# Minibinder variants against a VOC domain-containing protein

Target, a VOC domain-containing protein: MKIDHIDHIVITVNDIEKTIQFYTTVLGMEATVFGENRSALTFGNQKINLHQKGREFEPKAKKPTCGSEDLCFIVSTEIESIKIELENKGIDIVTGIVHRTGAIGKIRSIYIRDPDQNLIELSNYE

Starting binder: LDPALRGLSPRQLRIALRIGNRFAKKGIPAPIKIELGDHTVYFDAKAAKWLPNEDAYRAANRRYQREFAARNQ

Predicted complex (target, then binder):
Amino acid sequence: MKIDHIDHIVITVNDIEKTIQFYTTVLGMEATVFGENRSALTFGNQKINLHQKGREFEPKAKKPTCGSEDLCFIVSTEIESIKIELENKGIDIVTGIVHRTGAIGKIRSIYIRDPDQNLIELSNYE
Amino acid sequence: LDPALRGLSPRQLRIALRIGNRFAKKGIPAPIKIELGDHTVYFDAKAAKWLPNEDAYRAANRRYQREFAARNQ
């Protein structure tokens, strides 16, 4: 077996519409509805599928939990410009800019929270 | 029938209209891509309008991002 990449992840959220608003306005992702009633956030060649807490589609995570995600996105925008964008949008920065280790090298990162208090790391490779 | 919804089956049309109404009622301003089998339709929830094609969707999405940025400056 040889895994190439993550195609998508599923996150469980308290309010799908609030999540969509945050990810489309703050992170510039696109809202997609697929199947009859499934919502996703699309970016690049990947997506985040959204499950409403308590109404998750089967099969599902054993303990689907709002606020349990800790995700790192590599962003093509320069990190100092990202910081300015976030401040102009009134988004609290948890910490950053800081140095971290990414999957293929060193990164500079800013951390924010989404509506469910998931941790979001936004990064450039050095 | 809105020309943007032409070619959908009756079931697909009911699903599209239900999704559009839900997003408009919730007040989500983002344009939405809706995948229905082999068809894709586009909805501007802020304007409560169906968009005729992907180019119109991309234009609406760019406008949405600019308007958000302007509001927060």

All structures and binding outcomes here are computed predictions, not measurements.

## Mutant 1: I32M and F68L

Binder Ile32, in strand 1, grazes target Ala31 and Val33, while Phe68, in helix 2, rests against target Thr25 and Lys89. What do I32M and F68L do together?

Result: Predicted binding is reduced, so the starting design remains the template, the best design so far. Met32 settles against target Ala31, but Leu68 misses Lys89, and binder Lys33 loses its salt bridge to target Glu30. Removing the aromatic ring may be costly, though neither mutation is isolated.

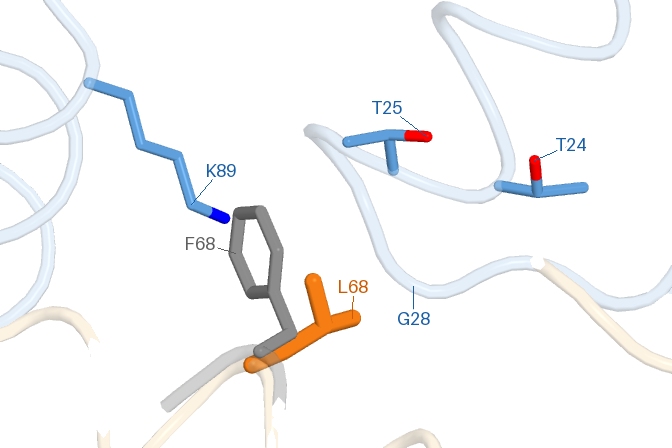
F68L near target Thr24, Thr25 and Lys89, with the old binder overlaid on the new pose, the old side chain gray, the new one orange and target residues blue. Here and below, any dashes link polar atoms that lie close in one sampled model; the description keeps to bonds found in a majority of the models.

## Mutant 2: K33E

Binder Lys33, in strand 1, forms a salt bridge with target Glu30, touches Thr32 and makes backbone hydrogen bonds to Ala31 and Val33. What follows when K33E reverses its charge?

Result: Predicted affinity falls. The backbone pairing survives, but target Glu30 loses its salt bridges to both this position and binder Arg58. An acidic side chain probably sits poorly beside another negative charge.

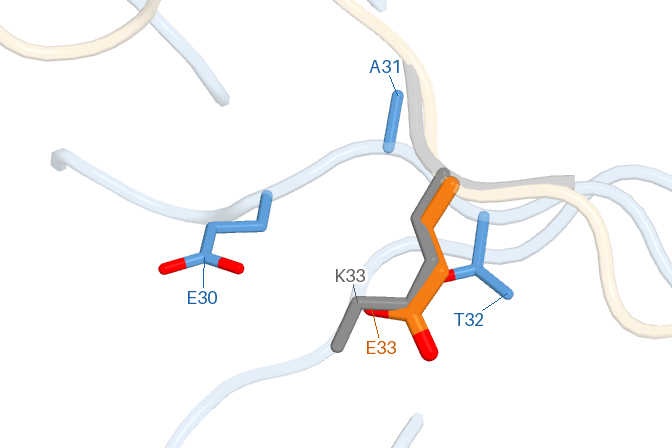
K33E beside target Glu30, Ala31 and Thr32.

## Mutant 3: K26G

Binder Lys26, in helix 1, lies against target Glu17. How does the design respond when K26G removes the side chain?

Result: Predicted binding is essentially unchanged, and the template stays. Gly26 hardly reaches Glu17, suggesting that the lysine's contact contributes little.

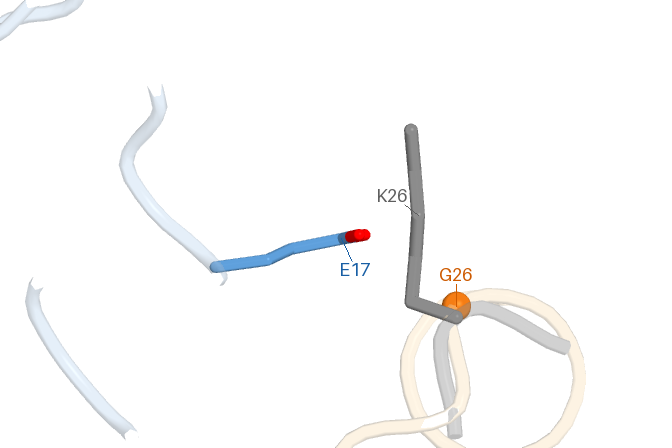
K26G beside target Glu17.

## Mutant 4: K26R and K33R

Binder Lys26 touches target Glu17, and binder Lys33 pairs with target Glu30. K26R and K33R keep both charges but spread them over broader guanidinium groups. What is the effect?

Result: The mutant is about level with the template by the score and is not kept. Arg26 gains a salt bridge to Glu17, while Arg33 lacks the one to Glu30. The effects may cancel, or both may be small.

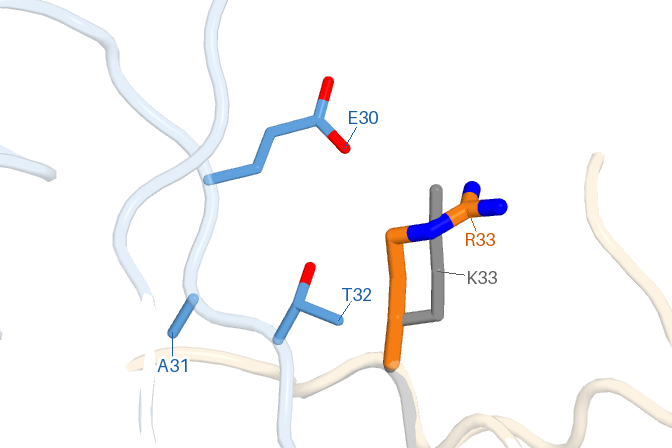
K33R beside target Glu30, Ala31 and Thr32.

## Mutant 5: K33R and Y57F

Target Glu30 forms a salt bridge with binder Lys33 and a hydrogen bond with binder Tyr57, in helix 2. What happens when K33R is combined with Y57F, which removes the tyrosine hydroxyl?

Result: This is a better predicted binder, and it becomes the template. Phe57 still leans on Glu30 without the hydrogen bond. Arg33 bridges to Glu30 and hydrogen-bonds to target Thr32 and Thr42. From this comparison alone, either mutation could be responsible.

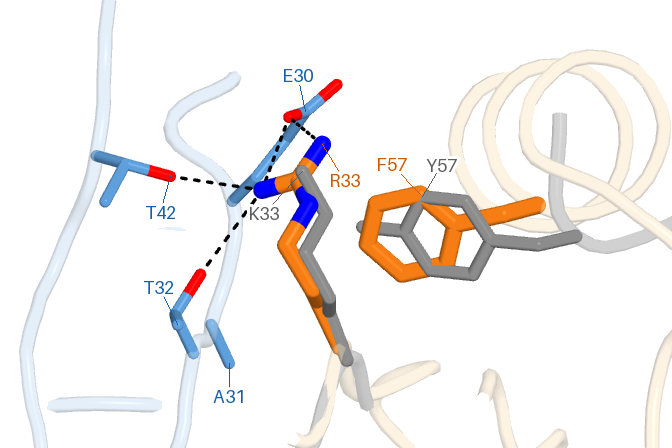
K33R and Y57F with target Glu30, Ala31, Thr32 and Thr42.

## Mutant 6: R33L

Binder Arg33 now makes polar contacts with target Glu30, Thr32 and Thr42. How does the hydrophobic replacement R33L compare?

Result: By the model, the mutant is less likely to bind. Leu33 retains the backbone pairing and touches Thr32, but it cannot form the salt bridge or side-chain hydrogen bonds. This polar, acidic patch seems to prefer a positive partner.

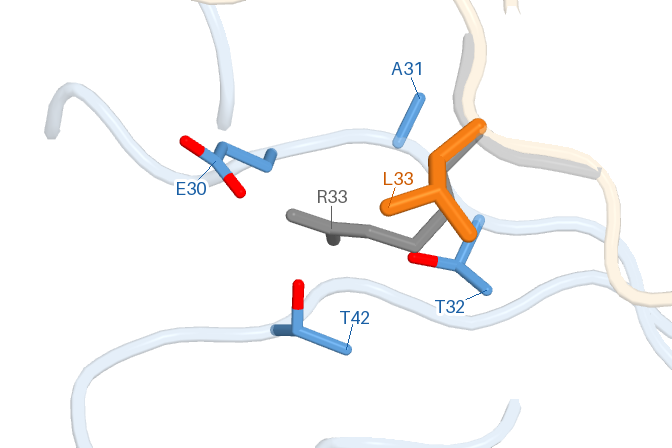
R33L with target Glu30, Ala31, Thr32 and Thr42.

## Mutant 7: I32E and F68Y

Binder Ile32 only brushes target Ala31, whereas binder Phe68 nestles against target Thr25, Val26 and Lys89. What comes of adding a charge with I32E and a hydroxyl with F68Y?

Result: The pair gives a poorer predicted binder. Tyr68 keeps the ring's contacts, and Glu32 lightly touches target Ile20, Ala31, Thr32 and Val33. A carboxylate among largely nonpolar neighbours may be unfavorable, but the contacts do not settle the cause.

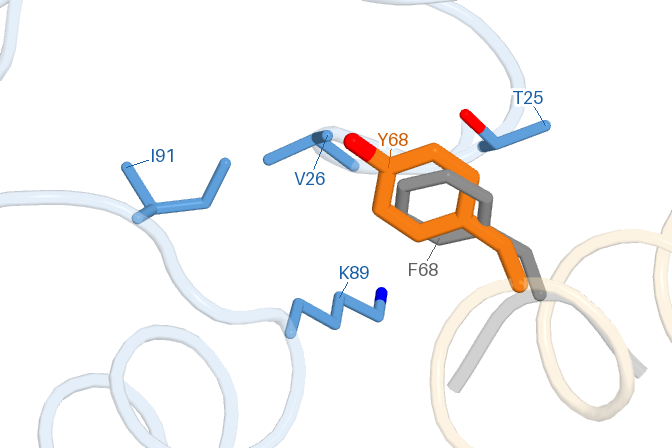
F68Y among target Thr25, Val26, Lys89 and Ile91.

## Mutant 8: R33K

The side chain of binder Arg33 engages target Glu30, Thr32 and Thr42. What happens when R33K restores lysine while binder Phe57 stays?

Result: Predicted binding is improved, making this the new template. Lys33 keeps the backbone pairing and Thr32 contact but lacks arginine's side-chain bonds, so its own contacts do not explain the gain. Elsewhere, binder Phe23 reaches target Glu17 and binder Ile28 reaches target Ile20. Only Y57F now separates this design from the start, so that mutation is favorable by itself.

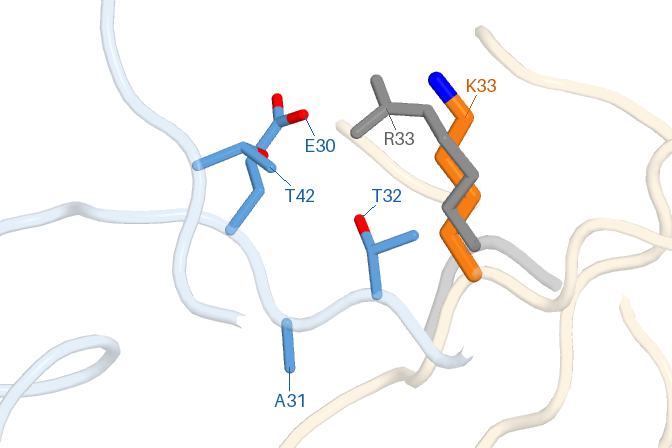
R33K with target Glu30, Ala31, Thr32 and Thr42.

## Mutant 9: E35W

Binder Glu35, in strand 1, touches target Thr32 and Phe34 and pairs with the backbone of Val33. How does the large indole ring of E35W fare here?

Result: The mutant is inferior by the score. Trp35 keeps those contacts and extends to target Thr42 and Lys47, but the binder loses contacts with Glu17, Ile20 and Gln21 on the target's helix. The bulky ring may shift the binder away from that helix.

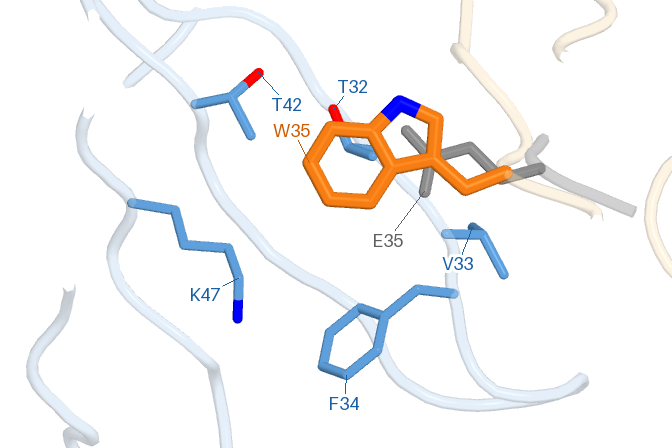
E35W with target Thr32, Val33, Phe34, Thr42 and Lys47.

## Mutant 10: K26R and P31A

Binder Lys26 rests against target Glu17, and binder Pro31, in strand 1, skims target Ala31. What do K26R and P31A bring?

Result: Predicted affinity rises, and both mutations enter the template. Arg26 forms salt bridges with target Asp15 and Glu17, while the new alanine makes as little contact as the proline. Arginine plausibly suits this acidic patch, and removing proline may relax the strand, but their contributions cannot be separated.

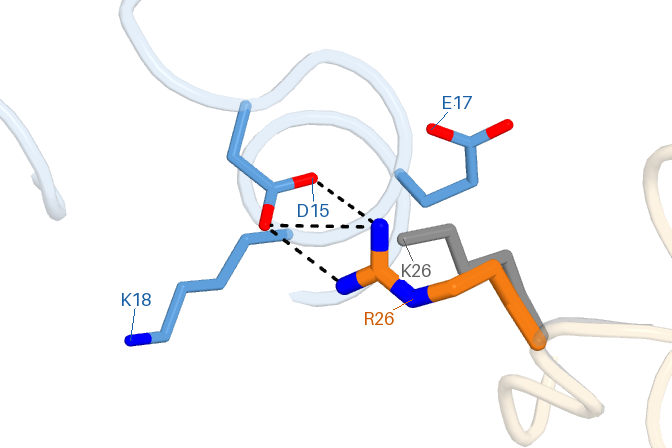
K26R near target Asp15, Glu17 and Lys18.

## Mutant 11: H39R and A56E

Binder His39, in strand 2, and Ala56, in helix 2, make no lasting contact with the target. What do the charges introduced by H39R and A56E do?

Result: Predicted affinity holds about steady, and the template is retained. Neither new side chain engages the target, which probably explains the tolerance.

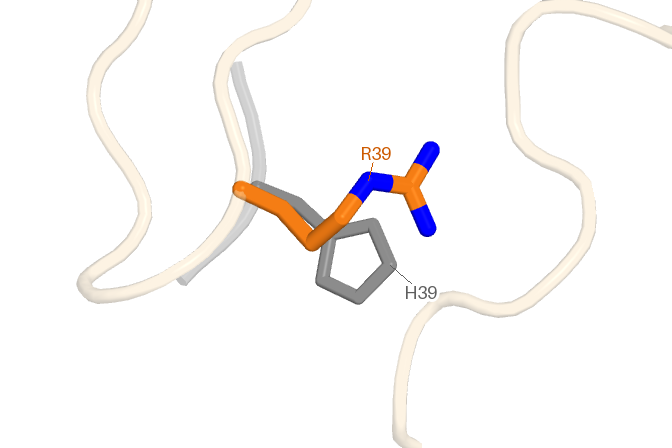
H39R, with no target residue near enough to be drawn.

## Mutant 12: E35N and N72L

Binder Glu35 touches target Thr32 and pairs with Val33. Binder Asn72, in helix 2, contacts target Lys89 and Gly90 and hydrogen-bonds to the Lys89 backbone. How do E35N and N72L affect the design?

Result: The model finds it about as likely to bind, and neither mutation is kept. Asn35 retains only the backbone pairing, and Leu72 simply rests on Lys89. New hydrogen bonds, from binder Arg22 to target Ser39 and from binder Arg71 to the Lys89 backbone, may compensate.

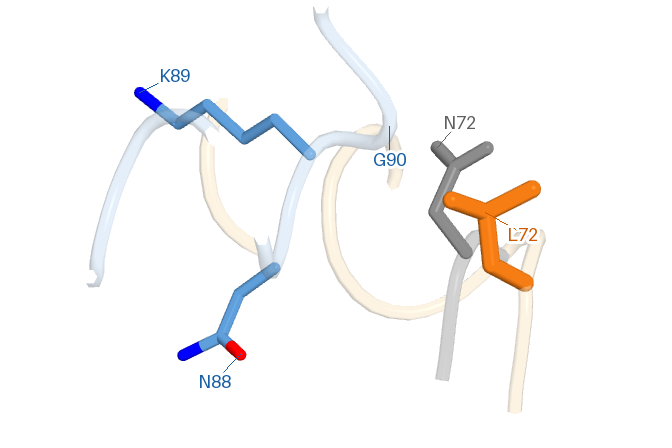
N72L near target Asn88, Lys89 and Gly90.

## Mutant 13: G20A and P29D

Binder Gly20, in helix 1, has no stable target contact, while Pro29, in the following loop, lies against target Gln21. What is the effect of G20A with P29D?

Result: Predicted binding is much the same, so the template stands. Ala20 stays out of contact, and Asp29 adds a backbone hydrogen bond with Gln21. This may be offset by the loss of hydrogen bonds from binder Gln65 and Asn72 to the target backbone.

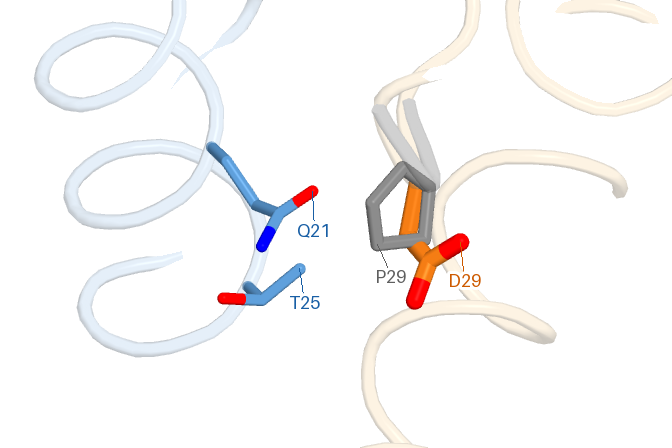
P29D near target Gln21 and Thr25.

## Mutant 14: F23V and E35Y

Binder Phe23, in helix 1, spans target Glu17, Ile20 and Val33, and binder Glu35 lies along target Thr32 and Val33. What happens when F23V removes one ring and E35Y adds another?

Result: Predicted binding is reduced. Tyr35 adds contact with target Phe34, but Val23 has no steady hold on the target, and binder Arg22 loses its salt bridge to Glu17. Losing the ring between the target's helix and strand is a likely cause, although the bulky tyrosine may contribute.

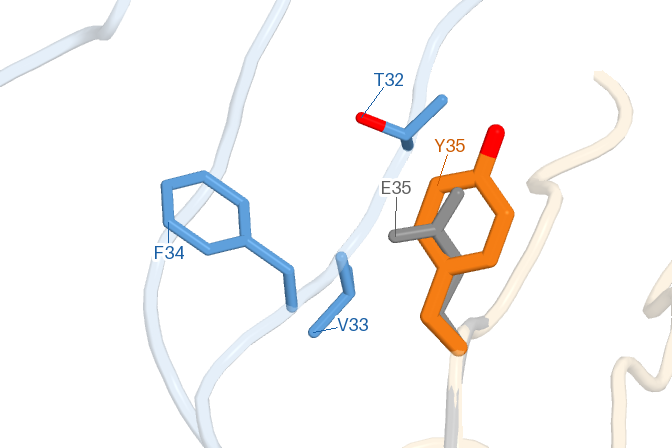
E35Y beside target Thr32, Val33 and Phe34.

## Mutant 15: F23D and F68S

Binder Phe23 covers target Glu17, Ile20 and Val33, while binder Phe68 covers target Thr25, Val26, Lys89 and Ile91. How do the small polar replacements F23D and F68S perform?

Result: They make a poorer predicted binder. Asp23 has no lasting contact, and Ser68 merely grazes Thr25 and Lys89. Salt bridges from binder Arg22 to target Glu17 and from binder Arg26 to target Asp15 also disappear. Lost hydrophobic packing probably matters, though each site's share is unknown.

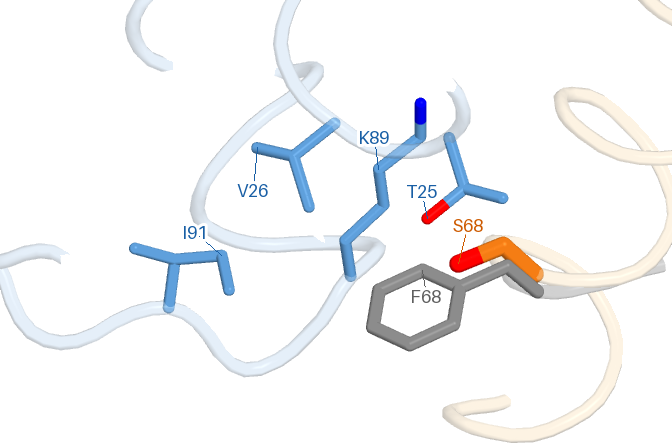
F68S among target Thr25, Val26, Lys89 and Ile91.

## Mutant 16: I32L

Binder Ile32 makes only glancing contact with target Ile20, Ala31 and Val33. What follows when I32L moves the side chain's branch point?

Result: Predicted affinity is about unchanged, and the template stays. Leu32 makes the same light contacts, suggesting that either hydrophobic shape fits.

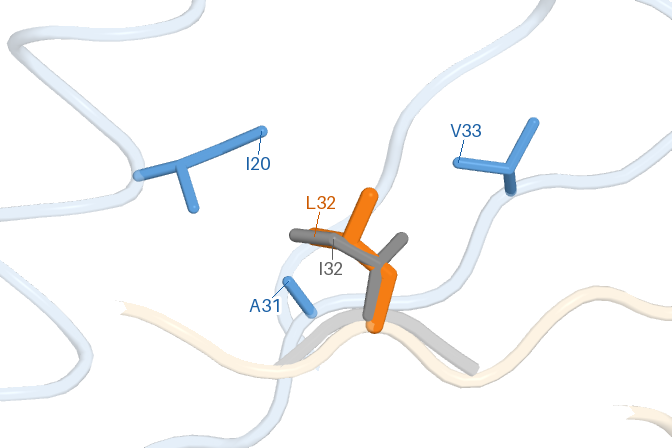
I32L near target Ile20, Ala31 and Val33.

## The final design: K26R, P31A and Y57F

Mutant 10 is the best overall, and a far better predicted binder than the start.

Final binder: LDPALRGLSPRQLRIALRIGNRFAKRGIPAAIKIELGDHTVYFDAKAAKWLPNEDAFRAANRRYQREFAARNQ

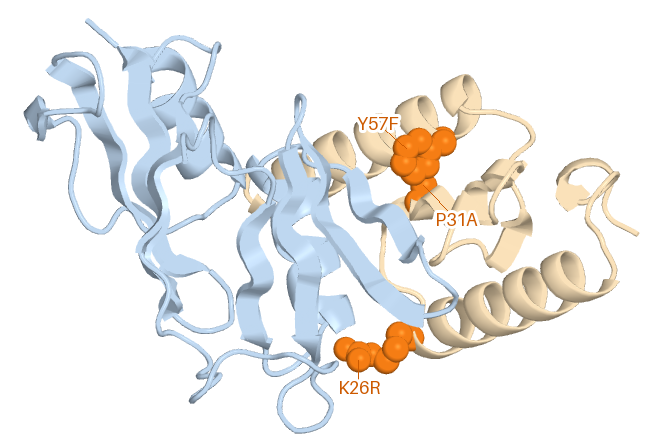
The whole final complex, with the target pale blue, the binder pale orange and side chains that differ from the start as orange spheres.

## What this target wants from a binder

The predictions favor a binder strand whose positions 33 and 35 pair with the backbone of target Ala31 and Val33, flanked by aromatic packing. Binder Phe23 covers target Ile20 and Val33, and binder Phe68 fits against target Thr25, Val26, Lys89 and Ile91. Every mutant that replaces either ring fares worse, although each carries a second mutation.

Near the target's acidic residues, the model prefers lysine at binder position 33, ahead of arginine, and phenylalanine over tyrosine at 57, beside target Glu30. It also favors arginine at 26, facing target Asp15 and Glu17, when accompanied by alanine at binder position 31.

The predictions argue against glutamate or leucine at binder position 33 and tryptophan at 35. Less certainly, they disfavor tyrosine at 35 and methionine or glutamate at 32, where isoleucine and leucine serve about equally. Added contacts alone do not assure better predicted binding.